Student: The target is the phage gp6-like head-tail connector protein from Aneurinibacillus.

Target sequence: MVRLVIPPLAEPLSLEEAKMHLRVEYDDEDAMIQSLIRAAREYCENFQRRAYVSQVWELYLDTFPAQIELPRPPLLSVEAITYRDAKGEQHTLSPDAYIIDAATEPGRVFITSAPKIALFPASPVTIRFVAGYEPVITDGNTDYAAGVPDAVKQAMRLLIGHWYENREAVTIGQMPTAVPFSVEALLWQDRVF

Starting minibinder: HHHDEDLEELEEEMKELFRMFLEALRKNRKEPKGPGSPFFSKEARKLFKKLQRVYERYQAKQQ

Here is the predicted structure of the unmutated complex.
Amino acid sequence: MVRLVIPPLAEPLSLEEAKMHLRVEYDDEDAMIQSLIRAAREYCENFQRRAYVSQVWELYLDTFPAQIELPRPPLLSVEAITYRDAKGEQHTLSPDAYIIDAATEPGRVFITSAPKIALFPASPVTIRFVAGYEPVITDGNTDYAAGVPDAVKQAMRLLIGHWYENREAVTIGQMPTAVPFSVEALLWQDRVF
Amino acid sequence: HHHDEDLEELEEEMKELFRMFLEALRKNRKEPKGPGSPFFSKEARKLFKKLQRVYERYQAKQQ
């Protein structure tokens, strides 16, 4: 059980980069092109089962297992592990009770000292984590896309171009569902299962 | 009305809070928790709660 809590606040490909690829010079279609950028990013993220730009997820568990694999690599950080007791009161697990391994994909959490209390019956354990490629932060500026692989950015360009060229099919109420094979070839190498 | 300005202001606030949240988390990444590291968790958690409230306001105004 995993939930996106804070979506990425930037895209791997900027509006200007997308317009350059499409050879579009006017601003009339900006909202539509921004929607294509979002759709391309979501498609690629779902295909690879990753998170690209920093975003916050929560994983829900029924117990404290010894080892937890976090989805949507790469793992940047674990902000907190919380749990509800049998009375429904929420607690924060001590940082001394777990170890984080962000060096592998998937990222992992090892619970070394689980609470010895009865837990709330439904999804009592929550892991809040940040997923995405490392941003570059300098003097009030943040480049969220800096760590996103070029193959992903290129796959996004191809998707956006494909959907843009076929945008009239959407007007008839039929969305093109075929994805160019080159998109999948670009994404396959870093796909997680 | 000035709904677009409100959304822009909320977006900028969210971006700044997210940046601060990531910086708070990054400060302790080598050692995810040291002894008594509740202060690190406190700072990042406070920033996250504020970020979440701003995000909820942003979502409400998009509708």
């Amino acid at each position: 059980m995993v939930r996106l809590v804070i979506p990425p606040l930037a895209e791997p490909l900027s509006l200007e980069e997308a317009k350059m690829h499409l050879r579009v010079e006017y601003d009339d279609e900006d909202a539509m092109i921004q929607s294509l950028i979002r759709a391309a990013r979501e498609y690629c993220e779902n295909f690879q089962r990753r998170a690209y730009v920093s975003q916050v997820w929560e994983l829900y568990l029924d117990t404290f297992p010894a080892q937890i694999e976090l989805p949507r690599p790469p793992l940047l950080s674990v902000e907190a592990i919380t749990y509800r007791d049998a009375k429904g009161e929420q607690h924060t697990l001590s940082p001394d009770a777990y170890i984080i391994d962000a060096a592998t994909e998937p990222g992992r959490v090892f619970i070394t000292s689980a609470p010895k209390i009865a837990l709330f019956p439904a999804s009592p354990v929550t892991i809040r984590f940040v997923a995405g490629y490392e941003p570059v932060i300098t003097d009030g500026n943040t480049d969220y896309a800096a760590g996103v692989p070029d193959a992903v950015k290129q796959a996004m360009r191809l998707l956006i171009g494909h959907w843009y060229e076929n945008r009239e099919a959407v007007t008839i109420g039929q969305m093109p569902t075929a994805v160019p094979f080159s998109v999948e070839a670009l994404l396959w190498q870093d796909r997680v299962f | 009305h000035h709904h677009d300005e409100d959304l822009e202001e909320l977006e900028e606030e969210m971006k700044e809070l997210f940046r601060m949240f990531l910086e708070a988390l990054r400060k302790n990444r080598k050692e995810p928790k040291g002894p008594g590291s509740p202060f690190f968790s406190k700072e990042a958690r406070k920033l996250f709660k504020k970020l979440q409230r701003v995000y909820e306001r942003y979502q409400a105004k998009q509708q």

Tutor: Every structure and binding effect here is predicted, not measured.

Student: The first step is F21G with L22G. Binder F21 rests on target E79 and V130, and binder L22 on target S54 and V130. Your verdict: tighter, looser or the same?

Tutor: Far looser, by prediction. No reliable pose emerges, probably because the glycines remove nonpolar surface and destabilize the first helix.

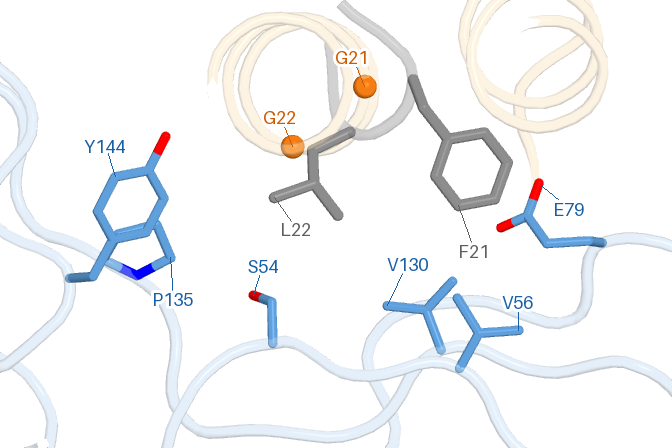
F21G and L22G near target S54, E79 and V130, with old side chains gray, new ones orange and target residues blue. Only one of the repeated predictions is pictured each time, with dashes for its possible hydrogen bonds; some don't hold up in repeat predictions, and the text doesn't count them.

Student: Do F21I and L25R improve affinity? The phenylalanine touches target E79 and V130, the leucine target S77 and E79.

Tutor: No, predicted affinity drops sharply. Arginine forms a salt bridge with target E134, but isoleucine finds no lasting partner. The pose shifts and binder F48 loses target I6, V56 and R128, which may outweigh the bridge.

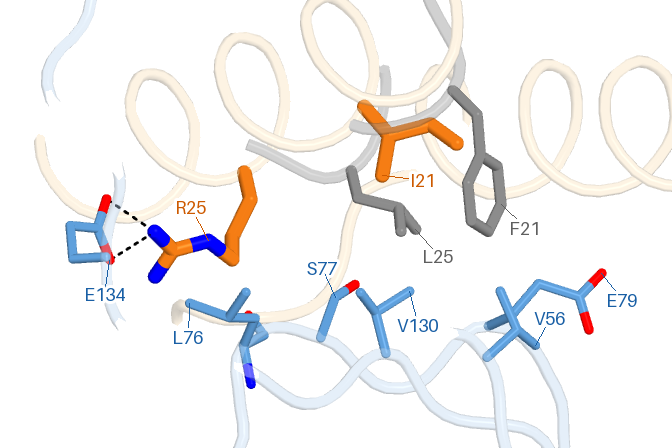
F21I and L25R near target S77, E79, V130 and E134.

Student: What's R45N likely to do to binding? The arginine hydrogen-bonds to target T92.

Tutor: Likely enhance it, so the edit is kept. Asparagine hydrogen-bonds to target E79 instead, and binder F40 gains target T92. A short, neutral side chain may fit better near positive target R128.

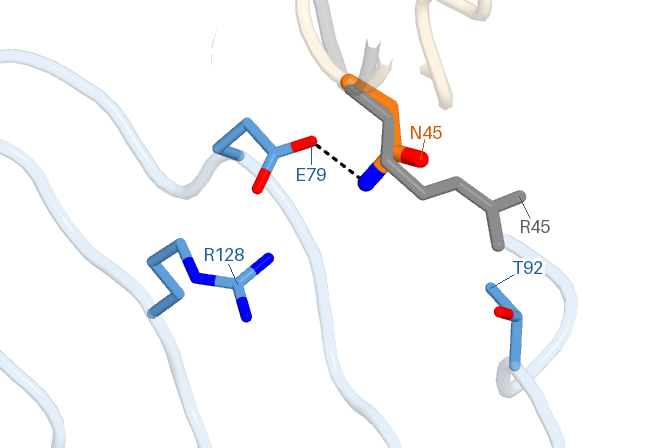
R45N near target E79, T92 and R128.

Student: Are F18M and Q52K bad news? The phenylalanine lies against target L9, S54 and V56; the glutamine grazes target V5 and I6.

Tutor: No, good news: predicted binding rises, and both join the best design so far. Methionine meets target I6 and L9, and lysine target V5. Flexible chains may suit this nonpolar patch, though neither edit can be credited alone.

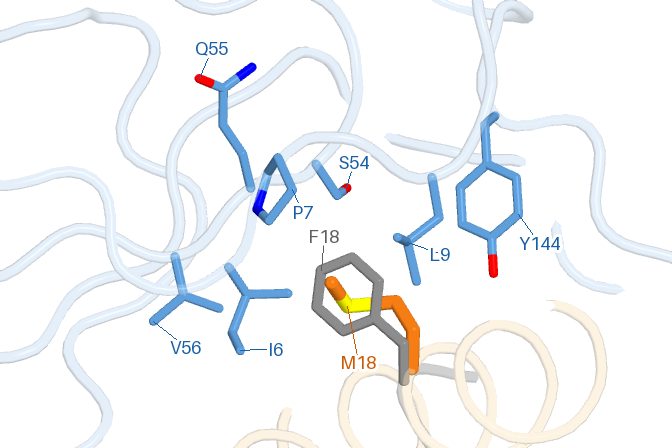
F18M near target I6, L9, S54 and V56.

Student: Your verdict on P35E, at a loop proline with no stable target contact?

Tutor: About the same predicted binding, so it isn't kept. Glutamate finds no partner either. Binder F39 gains target Y98 and I99 while binder P38 loses contacts, perhaps an even trade.

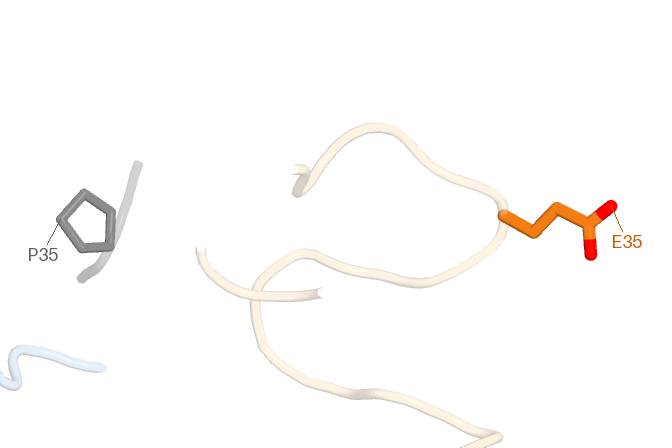
P35E, with the old binder overlaid on the new pose.

Student: Does affinity improve with F39R, F48Y and L51F? Binder F39 skims the target around P95; binder F48 covers target V5, I6, V56 and R128; binder L51 touches target I6.

Tutor: No, computed affinity falls steeply. Arginine bonds to the target backbone at P95 and Y98, and both new rings touch target I6. Yet binder M18, F21 and L25 lose contacts, so the added bulk may disturb the neighboring helix.

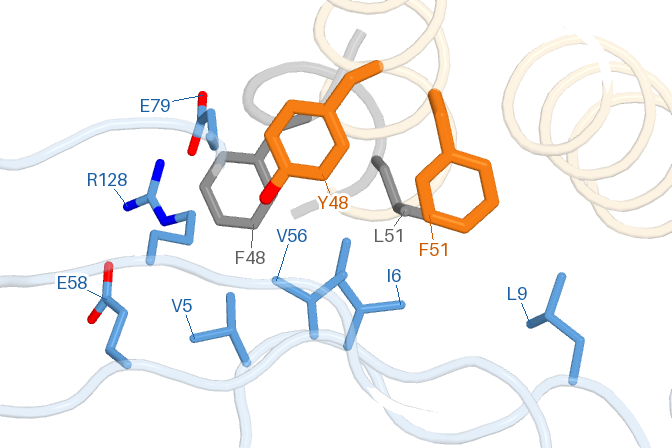
F48Y and L51F near target I6, L9, V56 and R128.

Student: What are F21L, E23L and F39E likely to do? Binder F21 contacts target E79 and V130; the other two only brush target I137 and the P95 area, respectively.

Tutor: Likely little, and the set is dropped. Binder L23 settles on target I137, while L21 hardly reaches the target and E39 has no stable contact. Gains and losses may cancel in the shifted pose.

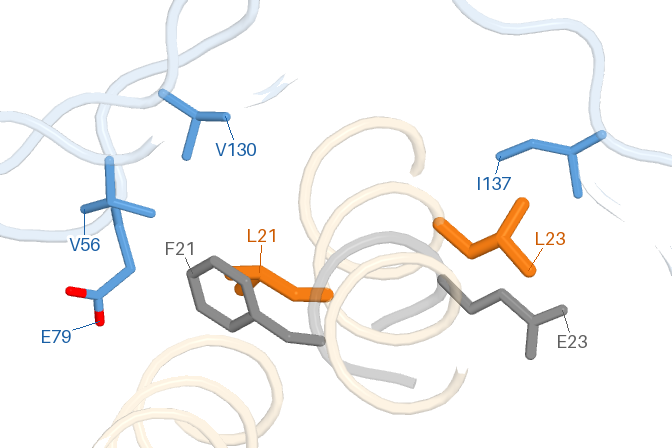
F21L and E23L near target E79, V130 and I137.

Student: Frankly, are E23I and G36K bad news? The old residues lightly touch target I137 and I100, respectively.

Tutor: No, the prediction is neutral, and neither is kept. Isoleucine leans on target I137, lysine bonds to the backbone of target L75, and binder R26 pairs with target E134. The contacts don't explain why nothing improves.

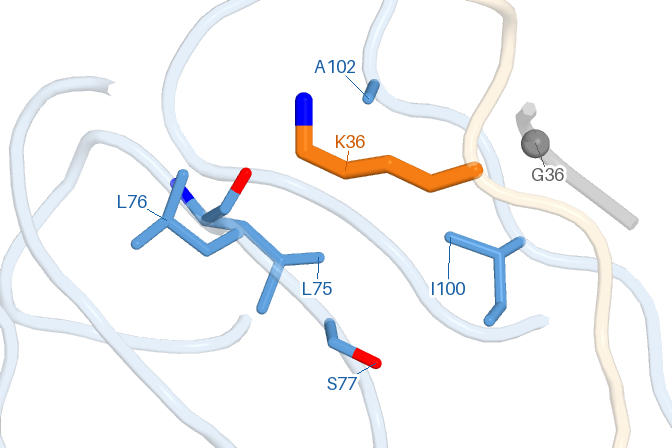
G36K near target L75, L76 and I100.

Student: Tighter, looser or the same with K15Y, E23H and Y55F? The lysine grazes target L9 and Y144, the glutamate grazes target I137, and the tyrosine sits on target I6 and P7.

Tutor: Much looser, as modelled. Binder Y15 meets target Y144, the other two keep similar contacts, and binder P38 loses target P95. That hardly explains so large a drop, and no single edit can be blamed.

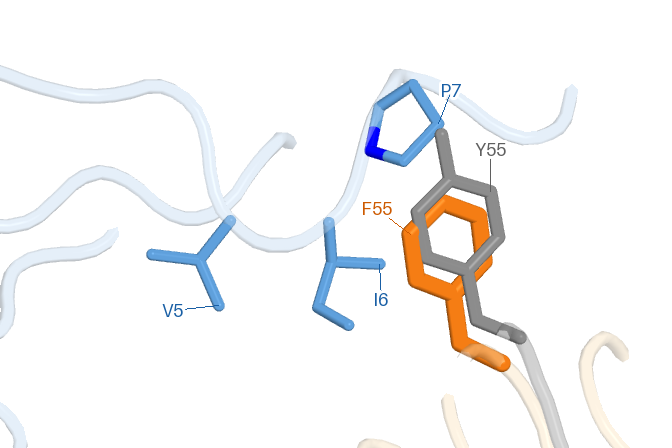
Y55F near target V5, I6 and P7.

Student: Do R19A, F21L and P38H improve affinity? The arginine skims target T142 and Y144, the phenylalanine contacts target E79 and V130, and the proline target P95, Y98 and I100.

Tutor: Yes, predicted affinity improves, and all three carry forward. Alanine nestles against target T142, its backbone bonding to target Y144. Histidine hydrogen-bonds to the target backbone at L76 and V78 and touches target I100 and A102. Leucine makes no lasting contact. Closer helix packing and a better anchored loop may both contribute.

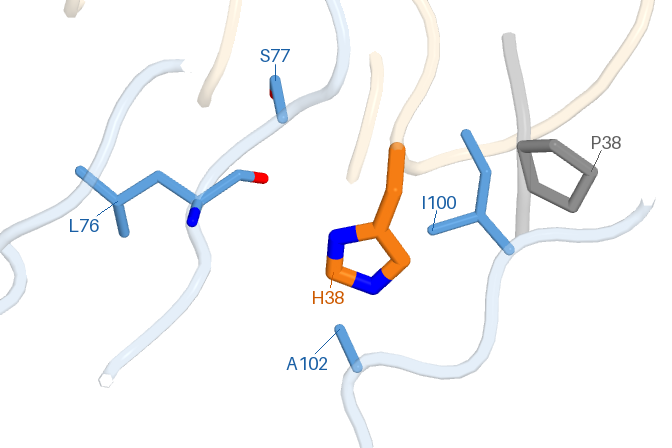
P38H near target L76, I100 and A102, with the old binder overlaid on the new pose.

Student: What should R29Y and F40Y do? The arginine bonds to target L76's backbone and pairs with target E134; the phenylalanine covers target S77, V78, E79 and V130.

Tutor: Likely diminish binding greatly. The pose shifts, binder Y29 has no steady partner, and Y40 only brushes the target. Losing the salt bridge and the ring's packing together is the probable cause.

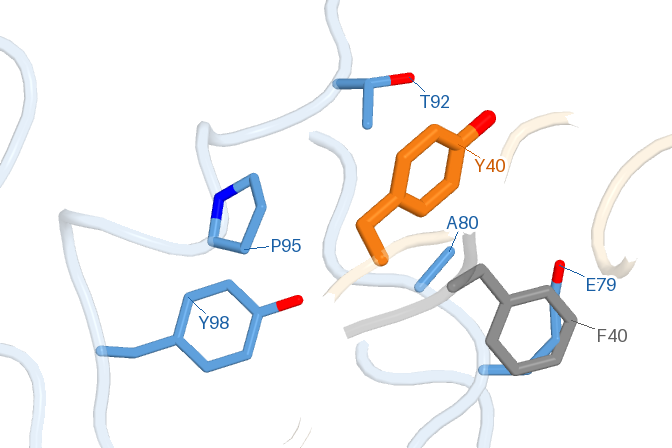
F40Y near target E79, P95 and Y98, with the old binder overlaid on the new pose.

Student: Are E13L and S41M bad news? Neither old residue consistently touches the target.

Tutor: No, predicted binding holds about level, and neither is kept. Leucine stays off the interface, while methionine reaches target E79 and P95. Binder H38 loses its backbone bond to target V78, possibly offsetting that gain.

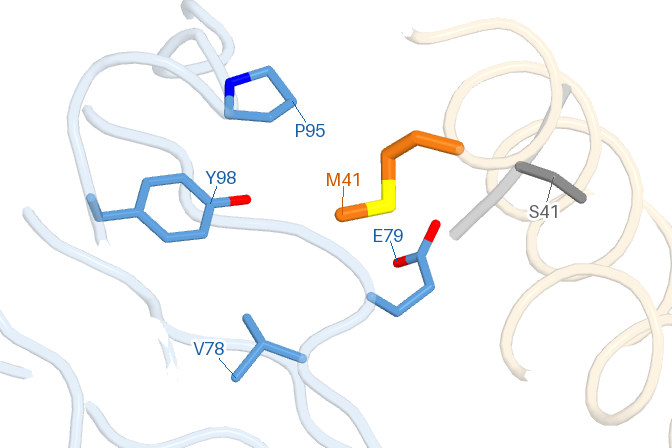
S41M near target V78, E79 and P95.

Student: Your verdict on S37M, at another loop serine without a regular target partner?

Tutor: Looser, in the prediction. Methionine just grazes target I99, while binder L22 and P35 lose contacts despite gains elsewhere. This loop position may prefer a small or polar residue.

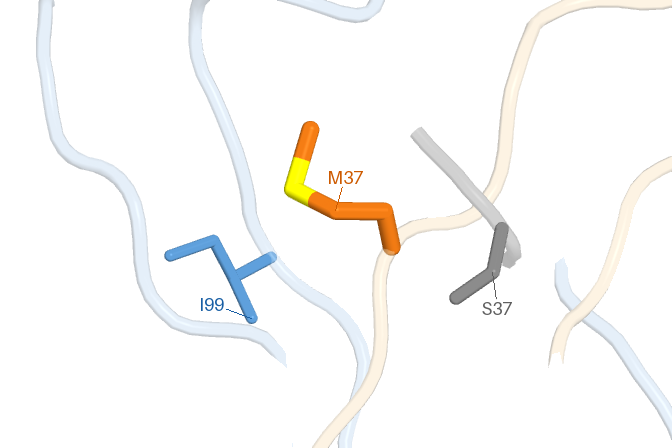
S37M near target I99, with the old binder overlaid on the new pose.

Student: Is affinity improved by P32G, K49N and E56D? None of the old residues holds onto the target.

Tutor: No, expected affinity drops. The replacements make no stable contact either, so the cause may be internal: glycine loosens loops, and asparagine and aspartate support helices poorly.

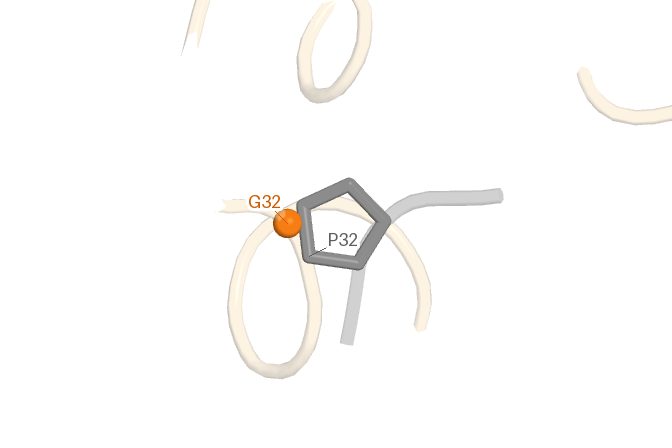
P32G in the binder's loop.

Student: What's S41M likely to do alone, replacing that unengaged serine?

Tutor: Likely nothing much, so serine stays. Methionine again meets target E79 and P95, and the backbone bond to target V78 again disappears, suggesting this edit itself causes the trade.

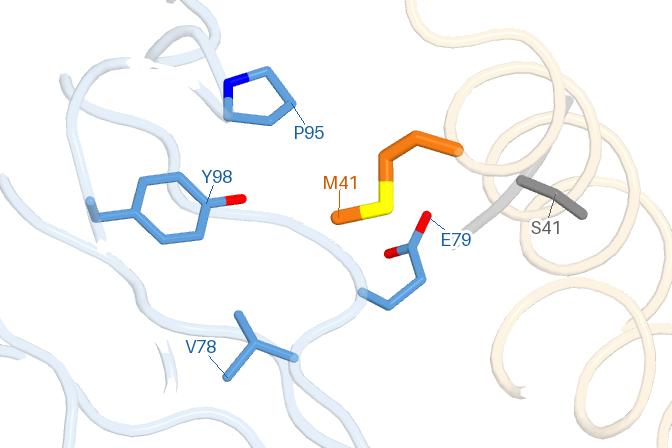
S41M near target E79, P95 and Y98.

Student: Is E16K bad news? This helix glutamate has no persistent target contact.

Tutor: No, it's predicted to be neutral and isn't kept. Lysine finds no partner either, which probably explains why reversing the charge matters little.

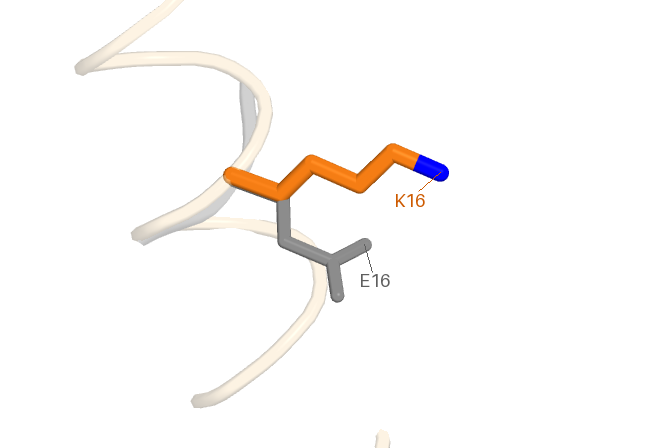
E16K in the binder's first helix.

Student: Tighter, looser or the same with P35V and F40K? The proline touches target P95; the phenylalanine lies across target S77, V78, E79 and V130.

Tutor: Looser, as computed. Valine meets target D101, and lysine moves to target P95, leaving the ring's former site. That vacancy plausibly hurts, although the two edits aren't separated.

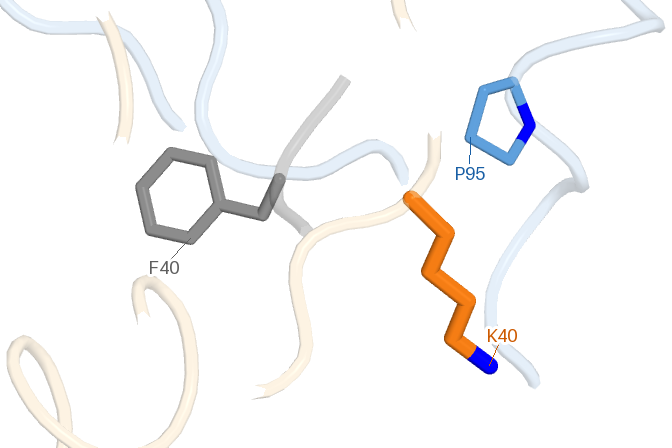
F40K near target P95, with the old binder overlaid on the new pose.

Student: Which design is best overall?

Tutor: The one carrying F18M, R19A, F21L, P38H, R45N and Q52K. It is predicted to bind far better than the start, with a confidently modelled interface.

Final sequence: HHHDEDLEELEEEMKELMAMLLEALRKNRKEPKGPGSHFFSKEANKLFKKLKRVYERYQAKQQ

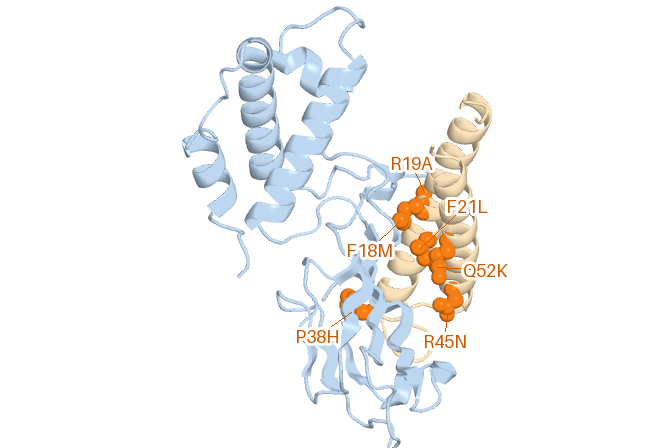
The final complex, with the target pale blue, the binder pale orange and side chains changed from the start as orange spheres.

Student: What does this target want from a binder?

Tutor: The predictions favor nonpolar packing from both helices. Binder M18 and L22 cover target L9, S54, P135 and Y144, with small A19 alongside, while binder F48, L51 and Y55 gather around target I6. In the loop they favor rings: binder F39 on target P95, Y98 and I100, and binder F40 on target S77 to E79 and V130.

Among polar residues, they favor binder R29 pairing with target E134, binder H38 bonding to the target backbone, and asparagine over arginine at binder position 45, the only gain traced to a single edit. Binder position 21 can do without its ring.

They argue against paired glycines in the first helix, replacing binder R29 or F40, enlarging binder F48 and L51 together, and methionine at binder position 37, though most of those warnings rest on combined edits. Extra contacts alone often bring no predicted gain, especially when existing ones are lost in exchange.